An aspartate on a strand of FMN-dependent NADPH-azoreductase from Bacillales receives both a hydrogen bond and a salt bridge from the starting antibody Fv. All structures and outcomes here come from computer prediction, and real binding may differ.

Target: MTSVAIIAGGNKIQSRLTGVVDYAEQYLNGVGIDTEVIHVHQLDAEALITADFSNDSINETHKKIENADGIIIVSPVFKAAYSGIVKTYLDLLPRGAFTGKTVLPLALGGTFAHVLAIQYSLDPVIKELGADTIHKGRFILDKHITANEDGTYGYDQEAKDGLNKTLKKFVSDKAQVTE

Starting binder: VH: QVQLVQSGAEVKKPGSSVKVSCKASGGFFRIIQISWVRQAPGQGLEWMGWILLRIDLANYAQKFQGRVIITADESSNTAYMELNSLKSEDTAVYYCAKTEYYYSSYYSGSNHNALDIWGQGTMVTVSS VL: DIVLTQTPLSLPVSLGDQASISCRSSQSLLNLFLVSKLHWYLQKPGQSPKLLIYKVSNRFSGVPDRFSGSGSGTDFTLKISRVEAEDLGVYFCSQEIFMGIITFGAGTKLELK

That aspartate, Asp34, faces the light chain, while the heavy chain lies along the helix spanning Asp22 to Val31. Numbering is sequential along each chain. Binder residues are labelled heavy-chain or light-chain, and all others are the target's. Each trial modifies the running best, initially the starting binder.

## Trial 1

Light-chain Asn31, in CDR-L1, rests against Asp34 and hydrogen-bonds to it. Could N31F give the binder a tighter predicted hold?

Prediction: No, the hold stays similar, and the running best is unchanged. Phenylalanine only grazes Asp34 and cannot make the hydrogen bond. The binder shifts position, which may offset that loss.

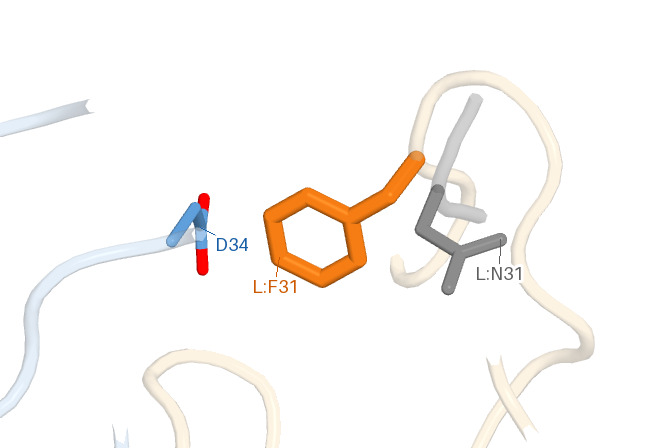
Light-chain N31F near Asp34, with the old side chain gray, the new one orange and the target's residues blue. These views use one predicted model apiece and draw its polar contacts as dashes; a bond that most other predictions lack is treated as absent in the text.

## Trial 2

Heavy-chain Leu57 lies against Tyr27, heavy-chain Tyr101 hydrogen-bonds to Asp22, and light-chain Phe98 contacts Met1. Do heavy-chain L57Q and Y101V with light-chain F98M make the modelled association less stable?

Prediction: Yes, far less stable, and the set is dropped. The binder cannot be placed reliably. Valine lacks tyrosine's hydroxyl and glutamine is more polar than leucine, but no single substitution can be blamed.

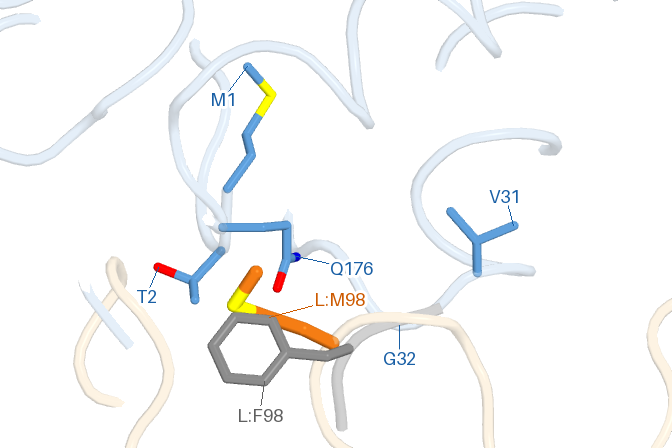
Light-chain F98M, laid onto the earlier pose, with Met1, Thr2, Val31 and Gly32.

## Trial 3

Light-chain Val35, in CDR-L1, has no lasting contact with the target. What happens to predicted binding if we go with V35R?

Prediction: It improves, and this becomes the running best. Arginine forms salt bridges with Asp34 and Glu36. Alternate residues of a strand point the same way, so one long, positive side chain can reach both acids, which probably explains the gain. Hydrogen bonds also appear from the light-chain Leu32 backbone to Ser3 and from heavy-chain Asn113 to the Asn29 backbone.

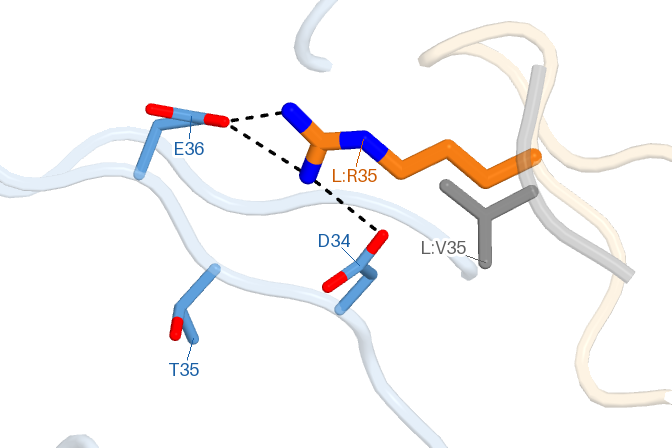
Light-chain V35R with Asp34, Thr35 and Glu36.

## Trial 4

Light-chain Gly100, in CDR-L3, makes a backbone-to-backbone hydrogen bond with Val31. Could G100I tighten the predicted hold?

Prediction: No, the hold is much looser, so glycine stays. Isoleucine presses against Val31 and Gly32, but the backbone bond disappears and the binder moves. Heavy-chain Trp50, Leu52 and Asn113 lose contacts with the end of the helix. A side chain here seems to obstruct the close approach that glycine allows.

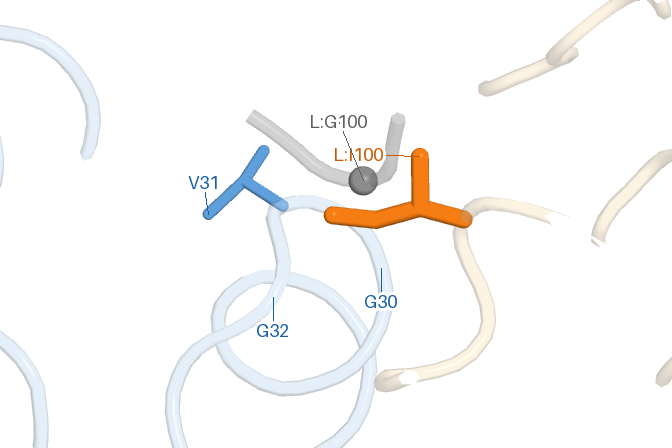
Light-chain G100I with Gly30, Val31 and Gly32.

## Trial 5

Heavy-chain Leu57 touches Tyr27, heavy-chain Asn113 bonds to the Asn29 backbone, and light-chain Asn31 bonds to Asp34. Do heavy-chain L57F and N113H with light-chain N31Y destabilize the modelled association?

Prediction: Yes, it becomes much less stable, and none is kept. No dependable arrangement of the complex emerges. Each substitution introduces a larger ring, so crowding is plausible, though their effects cannot be separated.

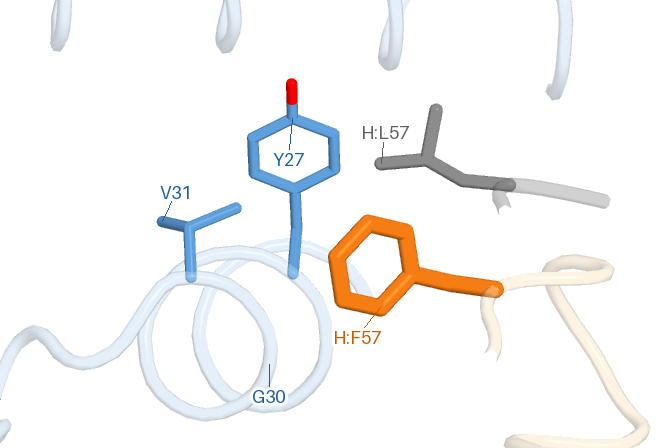
Heavy-chain L57F with Tyr27, Gly30 and Val31.

## Trial 6

Light-chain Phe33, in CDR-L1, nestles among Ser3, Val4, Asp34, Thr35, Glu36, Asn67 and Ala68, and its backbone bonds to Ser3. What happens to predicted binding with F33G?

Prediction: It gets far weaker, so phenylalanine remains. Glycine only brushes Asp34, and neighboring light-chain Leu32 loses Ser3 and Asp69. A new salt bridge between heavy-chain Glu74 and Lys160 does not compensate. The ring probably anchors the loop by covering a broad patch of the target.

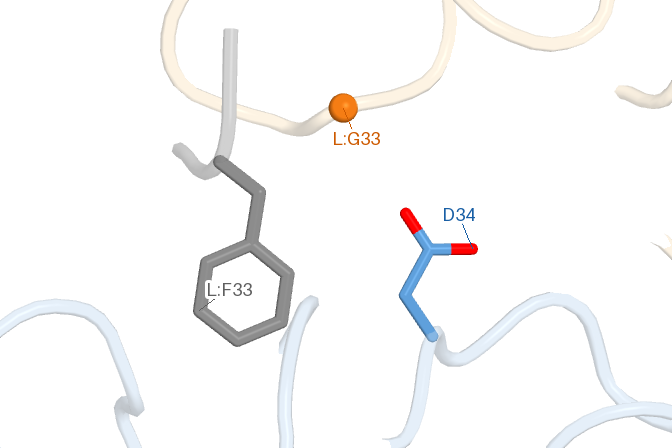
Light-chain F33G with Asp34.

## Trial 7

Light-chain Ile97, in CDR-L3, just skims Val31 and Gly32. Could I97T give a tighter predicted hold?

Prediction: Yes, a tighter hold, and the running best now includes it. Threonine has only a faint contact with Gly32, so the contacts do not explain the gain. A smaller, polar side chain may simply suit a position with little to lie against.

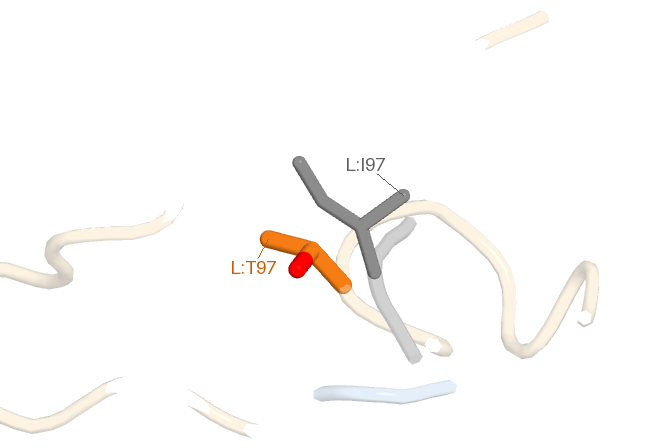
Light-chain I97T, with no target residue close enough to draw.

## Trial 8

Light-chain Gly100 retains its backbone bond with Val31. Does G100S make the modelled association less stable?

Prediction: Yes, it becomes less stable, and glycine is kept. Serine loses touch with the target, although heavy-chain Gln33 gains a hydrogen bond to the Gly30 backbone and heavy-chain Ser104 gains one to Asp22. Even a small side chain appears to disturb the loop shape or spacing that the backbone bond needs.

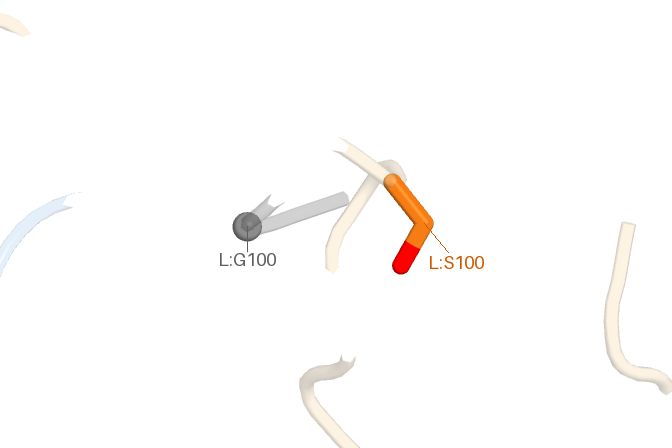
Light-chain G100S, with no target residue within drawing range.

## Trial 9

In CDR-H3, heavy-chain Thr99 and Tyr102 have no persistent target contacts in the running best, and heavy-chain Tyr106 grazes Ile13. What happens to predicted binding with T99I, Y102K and Y106Q together?

Prediction: It improves, and all three are carried forward. The glutamine hydrogen-bonds to the backbone of Asp150 in a target loop, while the isoleucine and lysine stay unengaged. Heavy-chain Asn113 switches from the backbone of Asn29 to its side chain, and light-chain Glu96 meets Gly32. The glutamine's bond may contribute, but the credit belongs to the set.

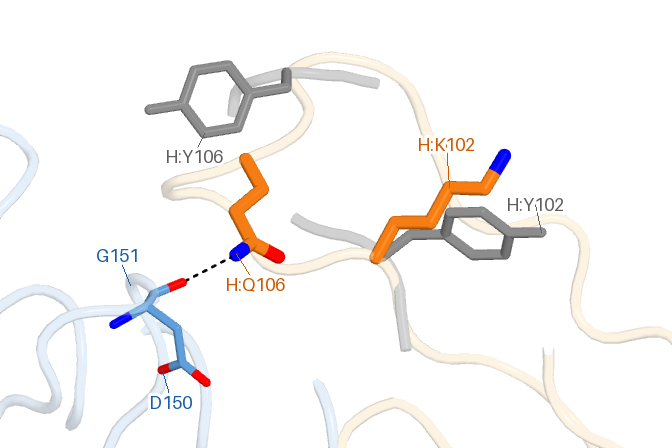
Heavy-chain Y106Q and Y102K with Asp150 and Gly151.

## Trial 10

Light-chain Asn31 still hydrogen-bonds to Asp34. Could N31I tighten the predicted hold?

Prediction: No, it is much looser, and asparagine stays. Isoleucine does not engage the target. Across the interface, heavy-chain Ile32 and Tyr101 lose Gln26, and heavy-chain Tyr103 loses Asp22. Phenylalanine was tolerated in trial 1, so the missing bond alone is an incomplete explanation. Isoleucine's branched shape may distort the loop, or the position may matter more in this later design.

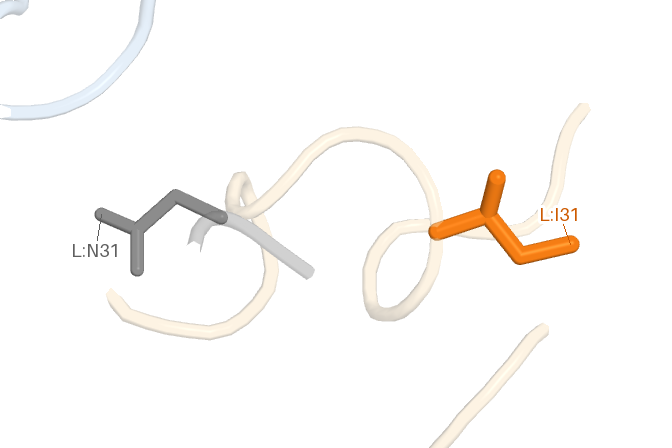
Light-chain N31I, with no target residue near enough to show.

## Trial 11

Heavy-chain Tyr101, in CDR-H3, lies along Asp22, Glu25 and Gln26 and hydrogen-bonds to both acids. Does Y101I make the modelled association less stable?

Prediction: Yes, far less stable, so tyrosine is retained. Isoleucine contacts Asn29 instead, while heavy-chain Tyr103 loses Asp22 and heavy-chain Asn113 loses its bond to Asn29. This acidic helix face probably suits tyrosine because it offers both a broad ring and a hydrogen-bond donor.

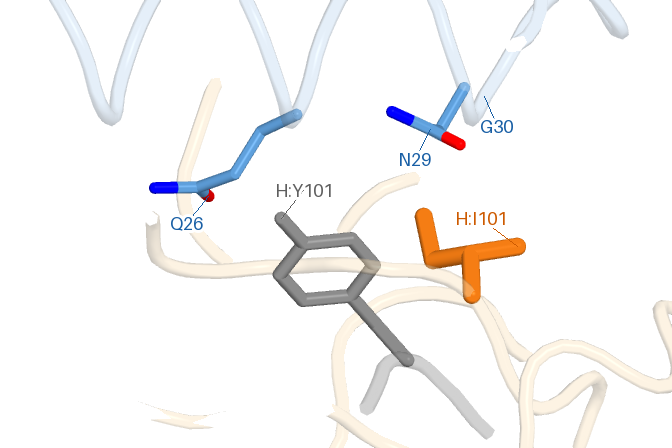
Heavy-chain Y101I with Gln26, Asn29 and Gly30.

## Trial 12

Heavy-chain Ile55 sits against Tyr23, Gln26 and Tyr27, its backbone bonded to Asn164. Heavy-chain Ser104 hydrogen-bonds to Asp22 and Glu25, and light-chain Lys55 brushes Asp34. What happens to predicted binding with heavy-chain I55V and S104L plus light-chain K55R?

Prediction: It gets weaker, and the set is discarded. Valine keeps both tyrosines and the backbone bond but loses Gln26, and leucine makes none of serine's contacts. Arginine gains a salt bridge with Asp34, yet the losses along the helix may outweigh it.

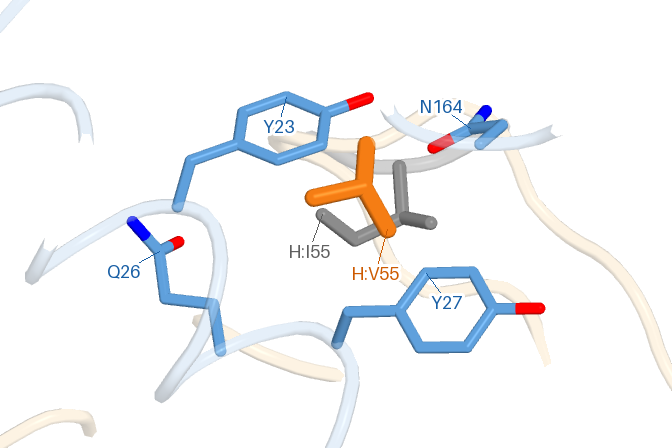
Heavy-chain I55V with Tyr23, Gln26, Tyr27 and Asn164.

## Trial 13

Heavy-chain Phe29, in CDR-H1, leans on Thr152 in a target strand. Could F29S give a tighter predicted hold?

Prediction: No, a far looser one, and phenylalanine stays. Serine is out of contact and the binder shifts. Despite some new contacts, heavy-chain Ile55, Asp56 and Tyr101 lose their bonds to Asn164, Lys160 and Glu25, respectively. The ring may brace the heavy chain in the orientation those bonds require.

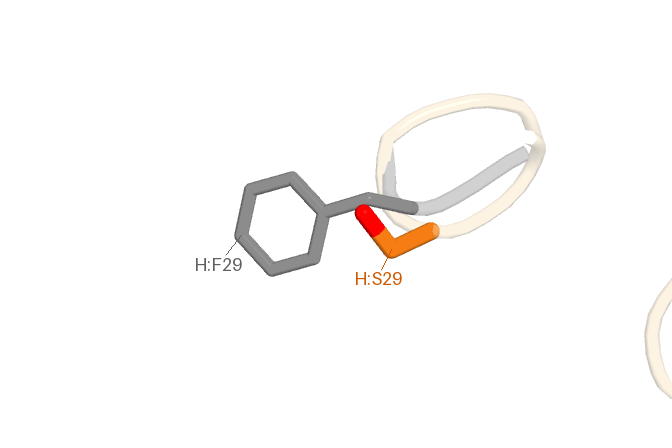
Heavy-chain F29S, with no target residue close enough to draw.

## Trial 14

Heavy-chain Leu52 covers Gly30, heavy-chain Ser104 bonds to Asp22 and Glu25, and light-chain Asn31 bonds to Asp34. Do heavy-chain L52V and S104Y with light-chain N31F destabilize the modelled association?

Prediction: Yes, it becomes less stable, and none is adopted. The binder repositions, valine meets Gln26, and neither new ring engages the target. Heavy-chain Arg30 gains a salt bridge with Asp22, but heavy-chain Tyr101 loses Glu25. Bulk in place of serine may be unhelpful, as in trial 12, though neither trial isolates it.

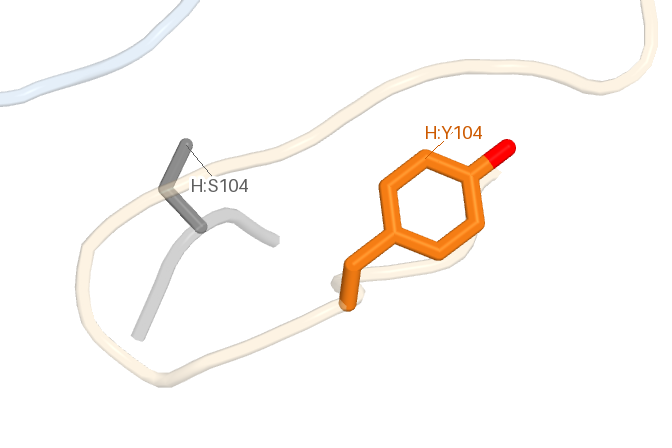
Heavy-chain S104Y, with no target residue within drawing range.

## Trial 15

Heavy-chain Leu52, in CDR-H2, rests on Gly30. What happens to predicted binding if we go with L52E?

Prediction: It gets much weaker, so leucine remains. The position of the binder is too uncertain to read contacts from. Gly30 has no side chain and leaves a bare patch of helix, where burying a charge without a partner is probably costly.

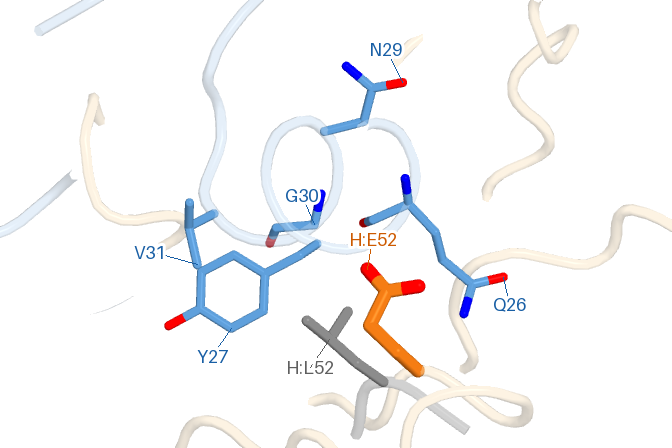
Heavy-chain L52E with Gln26, Tyr27, Asn29, Gly30 and Val31.

## Trial 16

Heavy-chain Tyr101 engages Asp22, Glu25 and Gln26. Light-chain Met99 skims Val31, to which light-chain Gly100 is bonded backbone to backbone. Could heavy-chain Y101G with light-chain M99F and G100S tighten the predicted hold?

Prediction: No, it is far looser, and the running best stands. The new glycine loses the tyrosine's contacts, and both light-chain replacements only graze the end of the helix. G100S is unfavorable alone, and losing the tyrosine probably adds to the cost. The effect of M99F is unknown.

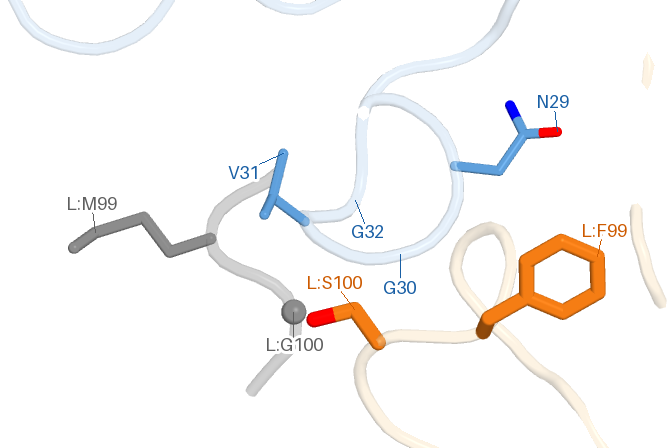
Light-chain G100S and M99F with Asn29, Gly30, Val31 and Gly32.

## Trial 17

Light-chain Arg35 forms salt bridges with Asp34 and Glu36. Does R35S make the modelled association less stable?

Prediction: Yes, much less stable, and arginine is kept. Serine hydrogen-bonds to Asp34 but no longer engages Glu36, and the backbone bonds from light-chain Leu32 and Phe33 to Ser3 disappear. Like the original valine, serine lacks the charge and reach that seem to secure this loop.

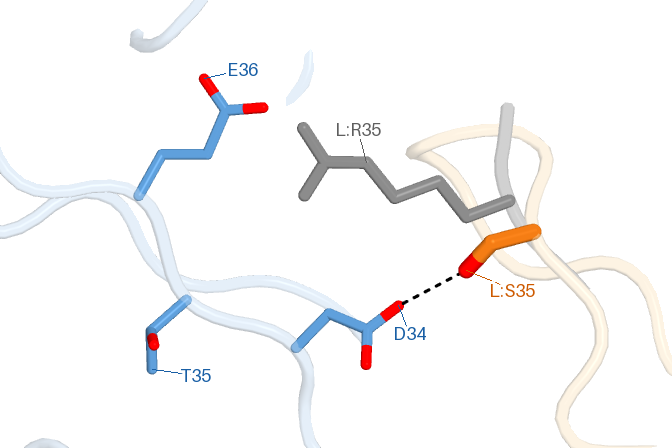
Light-chain R35S with Asp34, Thr35 and Glu36.

## What this target wants from a binder

The overall best comes from trial 9 and carries light-chain V35R and I97T with heavy-chain T99I, Y102K and Y106Q. Its interface is modelled with confidence, and it is predicted to bind far better than the starting binder.

Final binder: VH: QVQLVQSGAEVKKPGSSVKVSCKASGGFFRIIQISWVRQAPGQGLEWMGWILLRIDLANYAQKFQGRVIITADESSNTAYMELNSLKSEDTAVYYCAKIEYKYSSQYSGSNHNALDIWGQGTMVTVSS VL: DIVLTQTPLSLPVSLGDQASISCRSSQSLLNLFLRSKLHWYLQKPGQSPKLLIYKVSNRFSGVPDRFSGSGSGTDFTLKISRVEAEDLGVYFCSQETFMGIITFGAGTKLELK

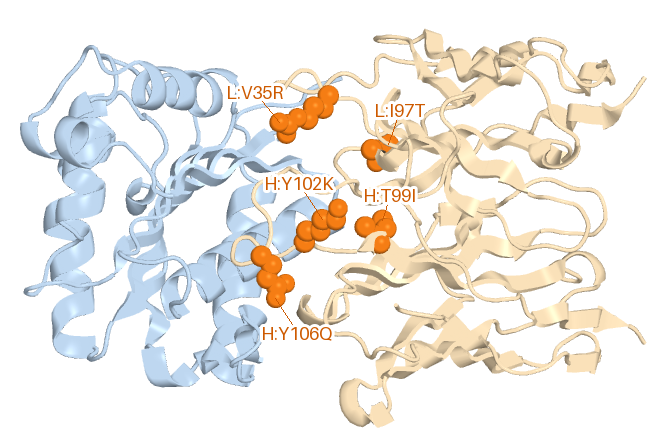
The whole final complex, with the target pale blue, the binder pale orange and side chains that differ from the start as orange spheres.

At the Asp34 strand, the predictions favor a long, positive side chain, light-chain Arg35, beside the broad ring of light-chain Phe33 and the polar light-chain Asn31. At the end of the helix, they favor light-chain Gly100 for a close backbone approach to Val31 and nonpolar heavy-chain Leu52 over Gly30. Light-chain Thr97 is preferred to isoleucine for reasons the contacts leave unclear.

Along Asp22 and Glu25, the predictions favor hydrogen-bond donors: heavy-chain Tyr101 and, less certainly, heavy-chain Ser104. Heavy-chain Phe29 supplies a ring against Thr152. The support for heavy-chain Ile55 and Leu57 at Tyr27, and for heavy-chain Gln106 at Asp150, comes only from combined substitutions.

The predictions argue against stripping away these rings, shortening the arginine, putting an acid over Gly30, placing isoleucine at light-chain position 31, or adding a side chain at light-chain position 100. A new contact is not enough if the substitution disrupts the bonds already in place.